Client: A glutamate on one of the target's helices sits against my nanobody's framework and CDR2 at once. The target is peptidoglycan-associated lipoprotein from a Rhodospirillaceae bacterium.

Target sequence: MTRVLFGLTTAAFVLSACQTTPSQNDDVSGLGDADSELITGALSTGDIDGLALDRPVPTLEWVSYAYGDRVLFDSDSAGLTTEGQEIVRGWADWMKMFPDIVVRIEGHCDERGTREYNLALGEKRATAVRNLLIALGVAPHRIAVVSYGKERPVVAGHTAESWSENRRGVLTLI

Starting nanobody: QVQLVESGGGLVQAEGSLRLSCLVSGDVRILNNMGWYRQAPGKQREFVARIMVLTPNIYADSVRGRFTISKDNSKKTLYLQMGSLQPEDTAVYYCRLLRRPSYWGQGTQVTVSS

The two are predicted to dock like this:
Amino acid sequence: MTRVLFGLTTAAFVLSACQTTPSQNDDVSGLGDADSELITGALSTGDIDGLALDRPVPTLEWVSYAYGDRVLFDSDSAGLTTEGQEIVRGWADWMKMFPDIVVRIEGHCDERGTREYNLALGEKRATAVRNLLIALGVAPHRIAVVSYGKERPVVAGHTAESWSENRRGVLTLI
Amino acid sequence: QVQLVESGGGLVQAEGSLRLSCLVSGDVRILNNMGWYRQAPGKQREFVARIMVLTPNIYADSVRGRFTISKDNSKKTLYLQMGSLQPEDTAVYYCRLLRRPSYWGQGTQVTVSS
């Protein structure tokens, strides 16, 4: 059971929020190129209103913008690729900034193979992501996994491109 | 509507260099969640490099140290500077913008001769 008192007491630290210190000194050095856009992460980041890369917030929209919301897998594999490992590392960093976040990792497969086989493969894919998050310091209770097997394609079709998009582990929030 | 157009491919001798460009058109102001992939004849498309905004850029082990990914937001262009090219780098190179589903360019051929 039991009790979960949201409204947990300790949100008291938010009260200094009106003291946002602009970060002005970290991006100006190291820019040696003629294209010296100072990417401070303010509204100039752009695709998504109200998101700034230098101001993390505990939303799926922010983490998706900063790191992506999914990792892709090779055919018939639950092993995280180099790209996938770095994305998950970003997710772990973000979850450590926001200790109250709980995620669910969805495992997905392309259409090939039986429904039962792909349900198991999706579970292994989601579990691989969970295990890396744990190894990176995220508490196990903050990470749920689910497999959808091949039942929820993001791209329908019978091509290598469709299949590569569907072999994925997807970050969602609970 | 977003479109990606790669250019800069060609024939080059081993140990040579090429710079690929990916022009992004449409409603994208800051380039992020983008990368380069390649497909050699008879192989599946494989990851090459990904631009990251808050962390170091990501490279496949086979190209680390030889290739550099970069971007120019004002020109809406993603770049791949490829150095120390080897015949094994011969492939069609694709630009990708990760969305649901991703956008892909049409590809540009890179051929490295010995």

Consultant: That is the target's Glu83, counting sequentially along each chain rather than by antibody numbering. Every structure and binding effect here is computed, not measured. Each variant is compared with the baseline, the best design so far.

Client: Does the S102T variant bind more tightly than the starting baseline?

Consultant: No, far less tightly, by prediction. Ser102 in CDR3 hydrogen-bonds to the target's Glu165. Threonine keeps the hydroxyl, yet yields no reliable binding pose. Its extra methyl may crowd a tight spot.

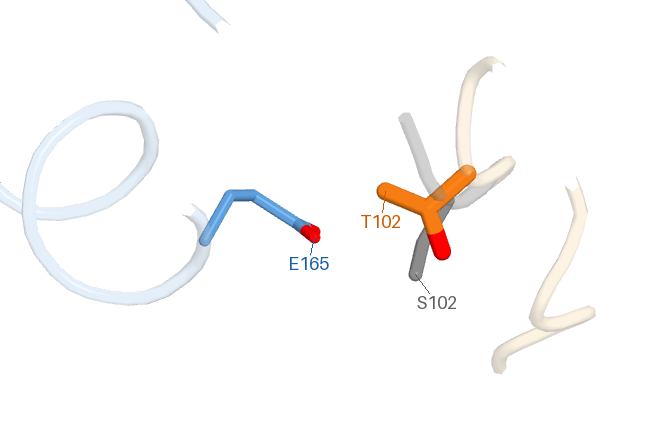
S102T near target Glu165, overlaid on the earlier pose, with the old side chain gray, the new orange and target residues blue. Throughout, dashed lines are the polar contacts of just the one model drawn; only those that persist from model to model count as bonds in the text.

Client: What does R50H do to affinity?

Consultant: It sharply reduces predicted affinity. Arg50 in CDR2 forms a salt bridge with the target's Glu83, lies against Ile87 and hydrogen-bonds to the Tyr67 backbone. Histidine, shorter and mostly uncharged, probably cannot span these, and the complex becomes uncertain.

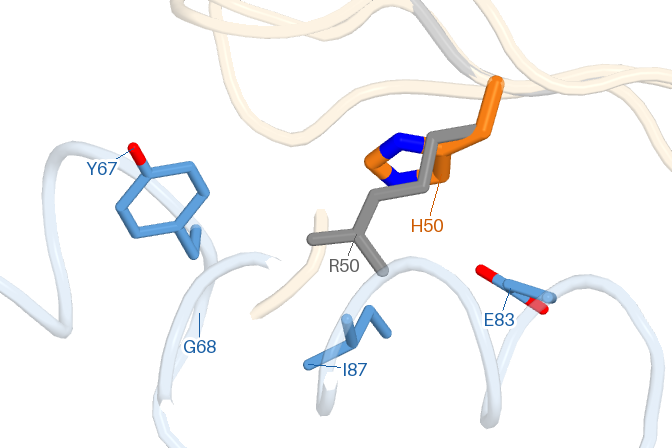
R50H overlaid on the earlier pose, with target Tyr67, Glu83 and Ile87.

Client: Is I30D beneficial, detrimental or neutral?

Consultant: Detrimental in the model. Ile30 in CDR1 only grazes the target's Tyr65, yet aspartate leaves no trustworthy pose. So faint a contact doesn't explain the loss.

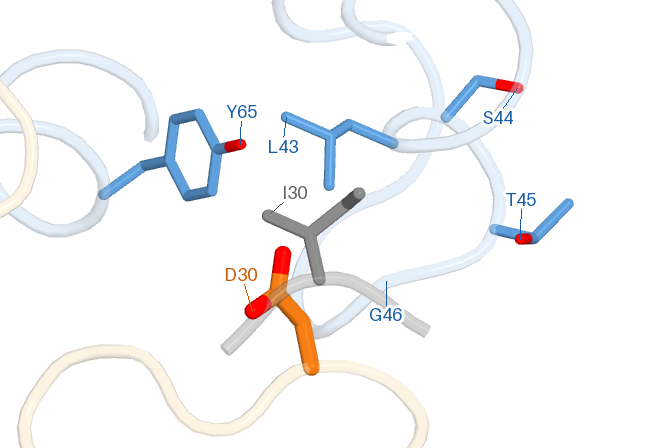
I30D with target Leu43, Ser44, Thr45 and Tyr65.

Client: Does N32L do anything to binding?

Consultant: Yes, it is predicted to weaken it. Asn32 in CDR1 rests on the target's Tyr65 and hydrogen-bonds to its backbone. Leucine's side chain cannot make that bond, which may be why the placement becomes doubtful.

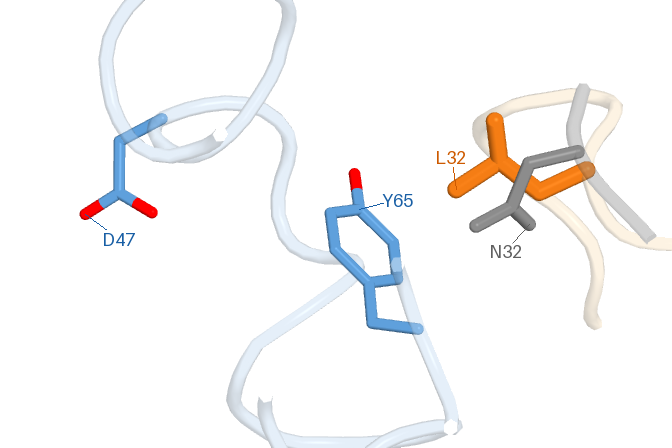
N32L with target Asp47 and Tyr65.

Client: Is N32D/I58T harmful or helpful?

Consultant: Very harmful, as computed, with no dependable pose. Aspartate replaces the Asn32 amide at the target's Tyr65 with a charge, while threonine shrinks CDR2's Ile58, which leans on target Glu86. Either swap could be responsible.

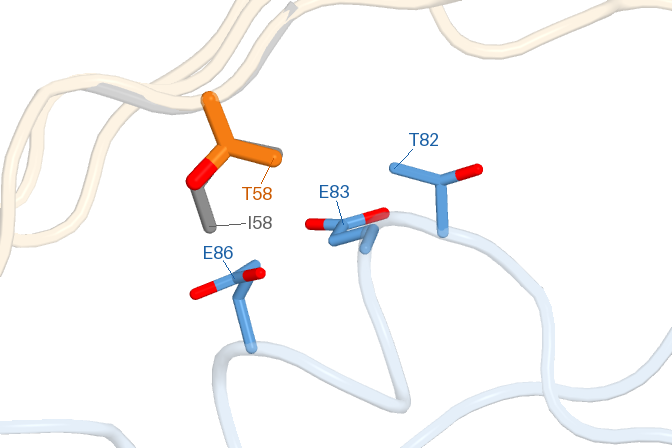
I58T overlaid on the earlier pose, with target Thr82, Glu83 and Glu86.

Client: Does R50K bind more tightly than the baseline?

Consultant: No, it is expected to bind far less tightly. Lysine keeps the positive charge but gives no convincing pose. Charge alone seems insufficient: arginine's longer reach and broad guanidinium group probably let it engage the target's Glu83 and Tyr67 backbone together.

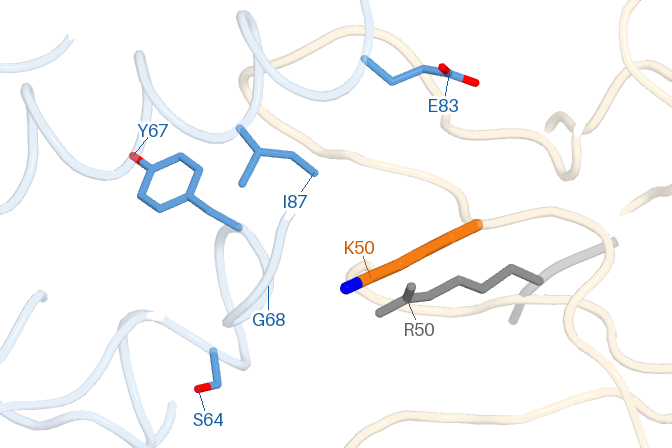
R50K with target Tyr67, Gly68, Glu83 and Ile87.

Client: How does L98Q affect affinity?

Consultant: It greatly raises predicted affinity, and this variant becomes the baseline. Leu98 in CDR3 has no stable target contact, while glutamine brushes the target's Gly68, Asp69 and Arg70. The binder shifts, its Arg96 gaining a salt bridge to Glu83 and its Ser102 backbone a hydrogen bond to Glu165. A polar residue may let the loop settle beside this charged patch, so the benefit looks largely indirect.

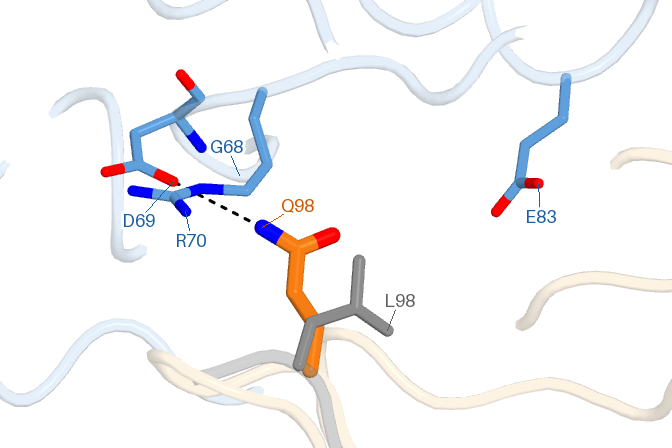
L98Q with target Gly68, Asp69, Arg70 and Glu83.

Client: Which label fits R99K: beneficial, detrimental or neutral?

Consultant: Neutral, by prediction, so Arg99 stays. This CDR3 residue pairs with the target's Asp47 in the starting design but has no lasting contact in the current baseline. Neither does lysine, although the pose moves.

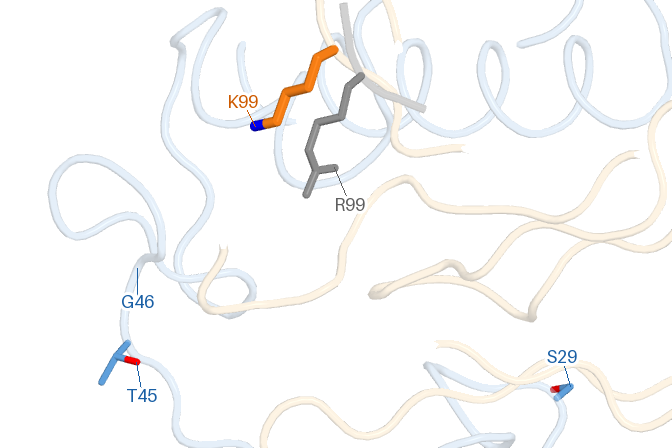
R99K with target Ser29, Thr45 and Gly46.

Client: Does L31I/R50H change binding at all?

Consultant: Yes, it greatly weakens modelled binding, leaving no credible pose. Leu31 in CDR1 has no firm target contact, whereas Arg50 holds the target's Glu83, Ile87 and Tyr67. R50H is damaging alone in the starting design, so it is the likely cause, and L31I cannot be judged separately.

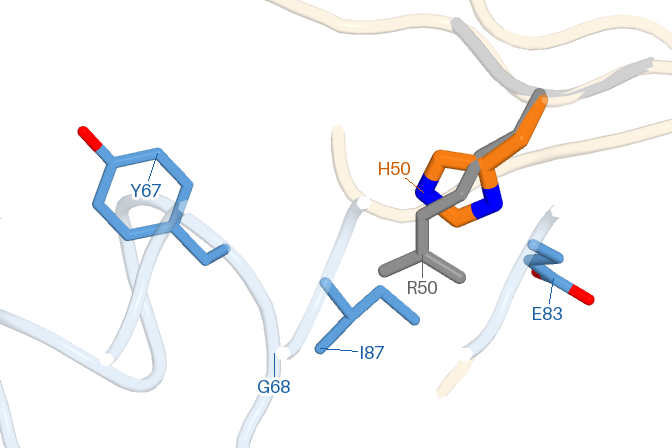
R50H overlaid on the earlier pose, with target Tyr67, Gly68, Glu83 and Ile87.

Client: Does L54D harm or help the complex?

Consultant: It harms the predicted complex badly, and the pose becomes unreliable. The binder's Leu54, in CDR2, nestles against the target's Leu53 and Trp62. Aspartate would put a charge on that hydrophobic patch, where shedding its water is presumably costly.

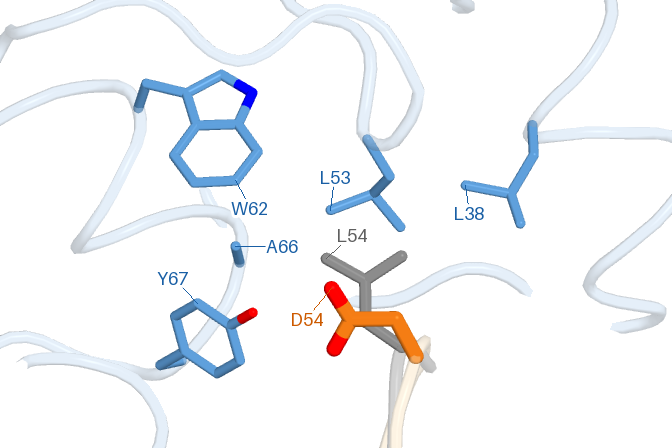
L54D overlaid on the earlier pose, with target Leu53, Trp62, Ala66 and Tyr67.

Client: Does L54F bind more tightly than the baseline?

Consultant: Yes, more tightly in the model, so it joins L98Q in the baseline. Phenylalanine keeps the target's Leu53 and Trp62 and also reaches its Asp54, Tyr65 and Ala66, suggesting the ring fills the patch better. As the pose adjusts, the binder's Val53 moves from target Leu53 to Tyr65, and Gln98 settles against Arg70. The gain comes even though Arg96 loses its bridge to Glu83.

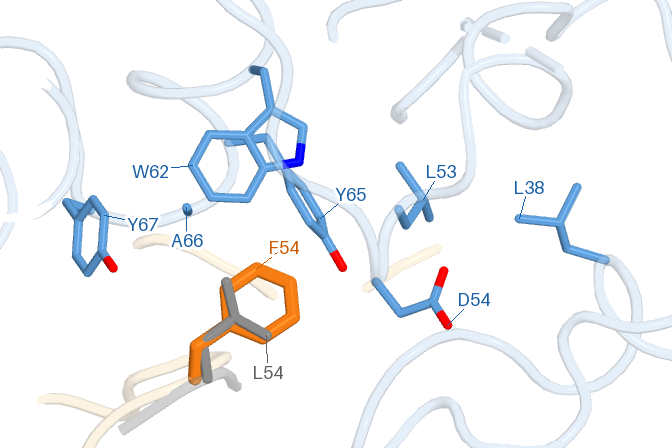
L54F with target Leu53, Asp54, Trp62, Tyr65 and Ala66.

Client: What happens to affinity with R50H/R96N?

Consultant: Predicted affinity falls steeply, and no pose is secure. The binder gives up Arg50's salt bridge to the target's Glu83 and, in CDR3, Arg96's to Glu165. Losing cations at an acidic surface is plausibly costly, but R50H alone could account for this.

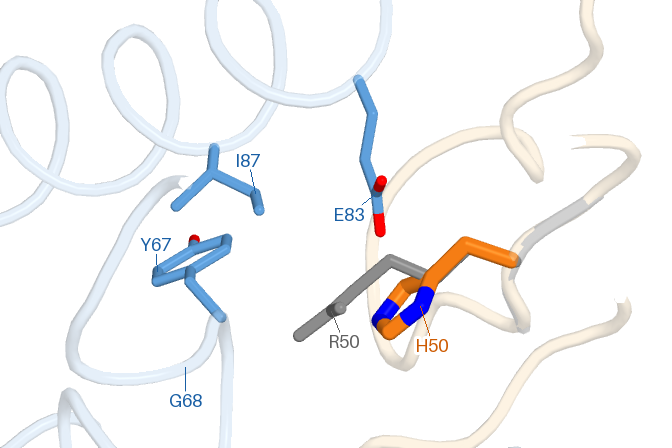
R50H overlaid on the earlier pose, with target Tyr67, Glu83 and Ile87.

Client: Would you call F54M beneficial, detrimental or neutral?

Consultant: Detrimental, as computed. Methionine keeps the target's Leu53 and Trp62 and picks up Tyr67, but loses its Asp54, Tyr65 and Ala66. In the shifted pose, the binder's Val53 returns to target Leu53, and framework Arg45 loses its salt bridge to Glu161. A flexible hydrophobic chain seems a poor substitute for the flat ring.

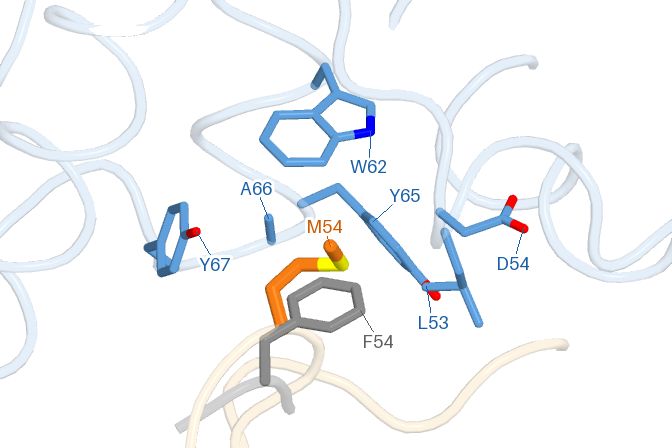
F54M with target Leu53, Asp54, Trp62, Tyr65, Ala66 and Tyr67.

Client: Does I30D do anything to binding on this baseline?

Consultant: Not really, it is predicted to be neutral and is not kept. Ile30 now lies against the target's Asp35 and Tyr65, and aspartate trades that for a hydrogen bond to Tyr65. With the binder repositioned, its Gln44 gains a hydrogen bond to the target's Ser75 backbone, while its Asn33 loses one to Gly68. These may cancel out. The same swap hurts the starting design, so context matters.

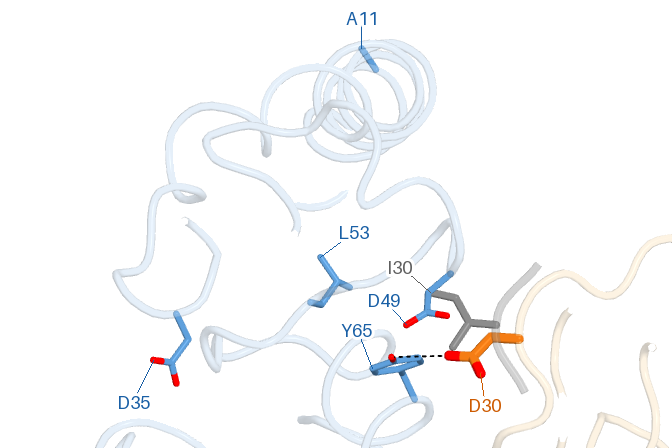
I30D with target Asp35, Asp49, Leu53 and Tyr65.

Client: Is R100G helpful or harmful?

Consultant: Harmful, by prediction. Arg100 in CDR3 lies against the target's Arg70 despite their like charges, whereas glycine hardly reaches Asp69 or Arg70. The pose shifts: the binder's Arg96 regains Glu83 and Pro101 meets Val154, but Val53 and Phe54 both lose target Tyr65, and Phe54 also loses target Asp54. Arginine's packing, or the loop shape it supports, apparently outweighs the repulsion.

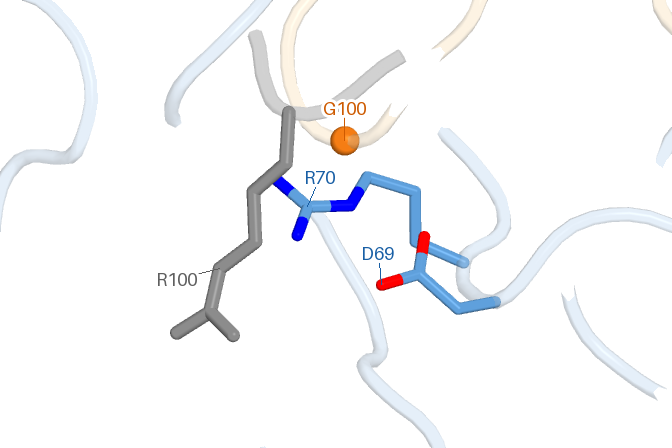
R100G with target Asp69 and Arg70, the old binder overlaid on the new pose.

Client: Is N33M/V53W a tighter binder than the baseline?

Consultant: No, it is expected to be far weaker, with no clear pose. Asn33 in CDR1 hydrogen-bonds to the backbone of the target's Ser64 and Gly68, which methionine's side chain cannot replicate. Tryptophan may be too bulky where CDR2's Val53 meets target Tyr65. The two effects cannot be separated.

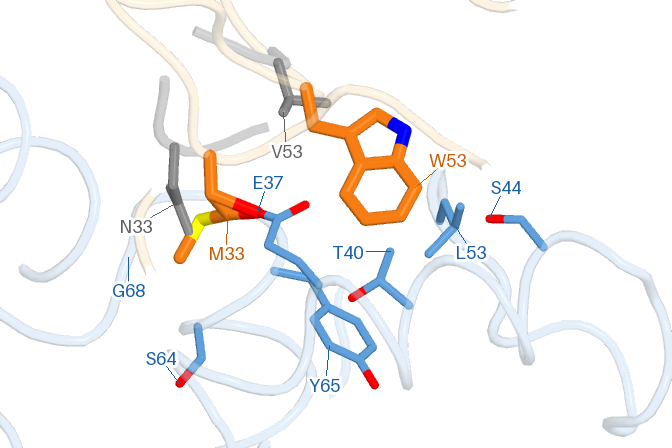
N33M/V53W with target Leu53, Ser64, Tyr65 and Gly68.

Client: What does I30D/S102G do to affinity?

Consultant: It raises predicted affinity, and both swaps are kept. Asp30 gives up isoleucine's contacts with the target's Asp35 and Tyr65, while Gly102 still hydrogen-bonds to Glu165 through its backbone. The binder resettles, bringing its Arg29 onto target Gly50 and its Ile58 onto Thr82. Its Asn32 leaves Tyr65, and Asn33 switches from the Gly68 backbone to that of Tyr65. Since I30D alone is neutral on this baseline, glycine may drive the gain, but it is never tried alone.

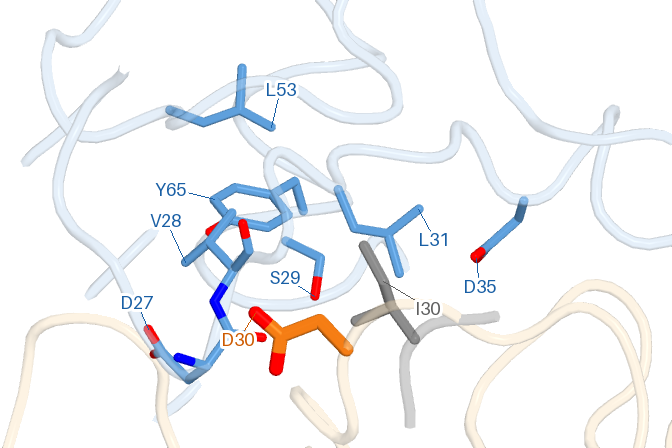
I30D with target Asp35, Leu53 and Tyr65.

Client: Which design is best overall?

Consultant: The I30D/L54F/L98Q/S102G variant, predicted to bind far better than the start, with a confidently modelled interface.

Final nanobody: QVQLVESGGGLVQAEGSLRLSCLVSGDVRDLNNMGWYRQAPGKQREFVARIMVFTPNIYADSVRGRFTISKDNSKKTLYLQMGSLQPEDTAVYYCRLQRRPGYWGQGTQVTVSS

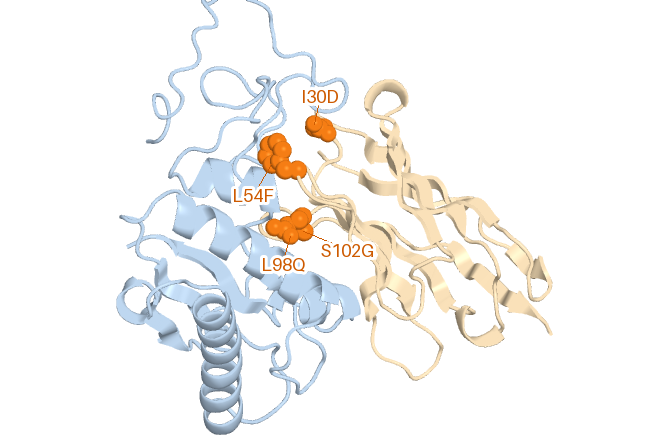
The final complex, with the target pale blue, the binder pale orange and side chains that differ from the start as orange spheres.

Client: So what does this target want from a binder?

Consultant: The predictions favor arginines facing its glutamates. The clearest case is the binder's Arg50 at target Glu83, supported by framework Tyr37 and Phe47. Arg45 pairs with target Glu161 and Arg96 with Glu165, and framework Trp104 lies against both glutamates, though these residues are never changed alone.

They also favor an aromatic ring at binder position 54, covering the target's Trp62, Tyr65 and Ala66. Beside it, the best design keeps a compact Val53, and Asn33 to bond with the target's backbone. In CDR3, they favor polar glutamine at 98, arginine at 100 against target Arg70, and a very small residue at 102 beside Glu165. Positions 30 and 99 look more forgiving, depending on context.

They argue against histidine or lysine at binder position 50, aspartate or methionine at 54, leucine at 32, glycine at 100 and threonine at 102. Near the target's glutamates, even a conservative swap can carry a large predicted cost.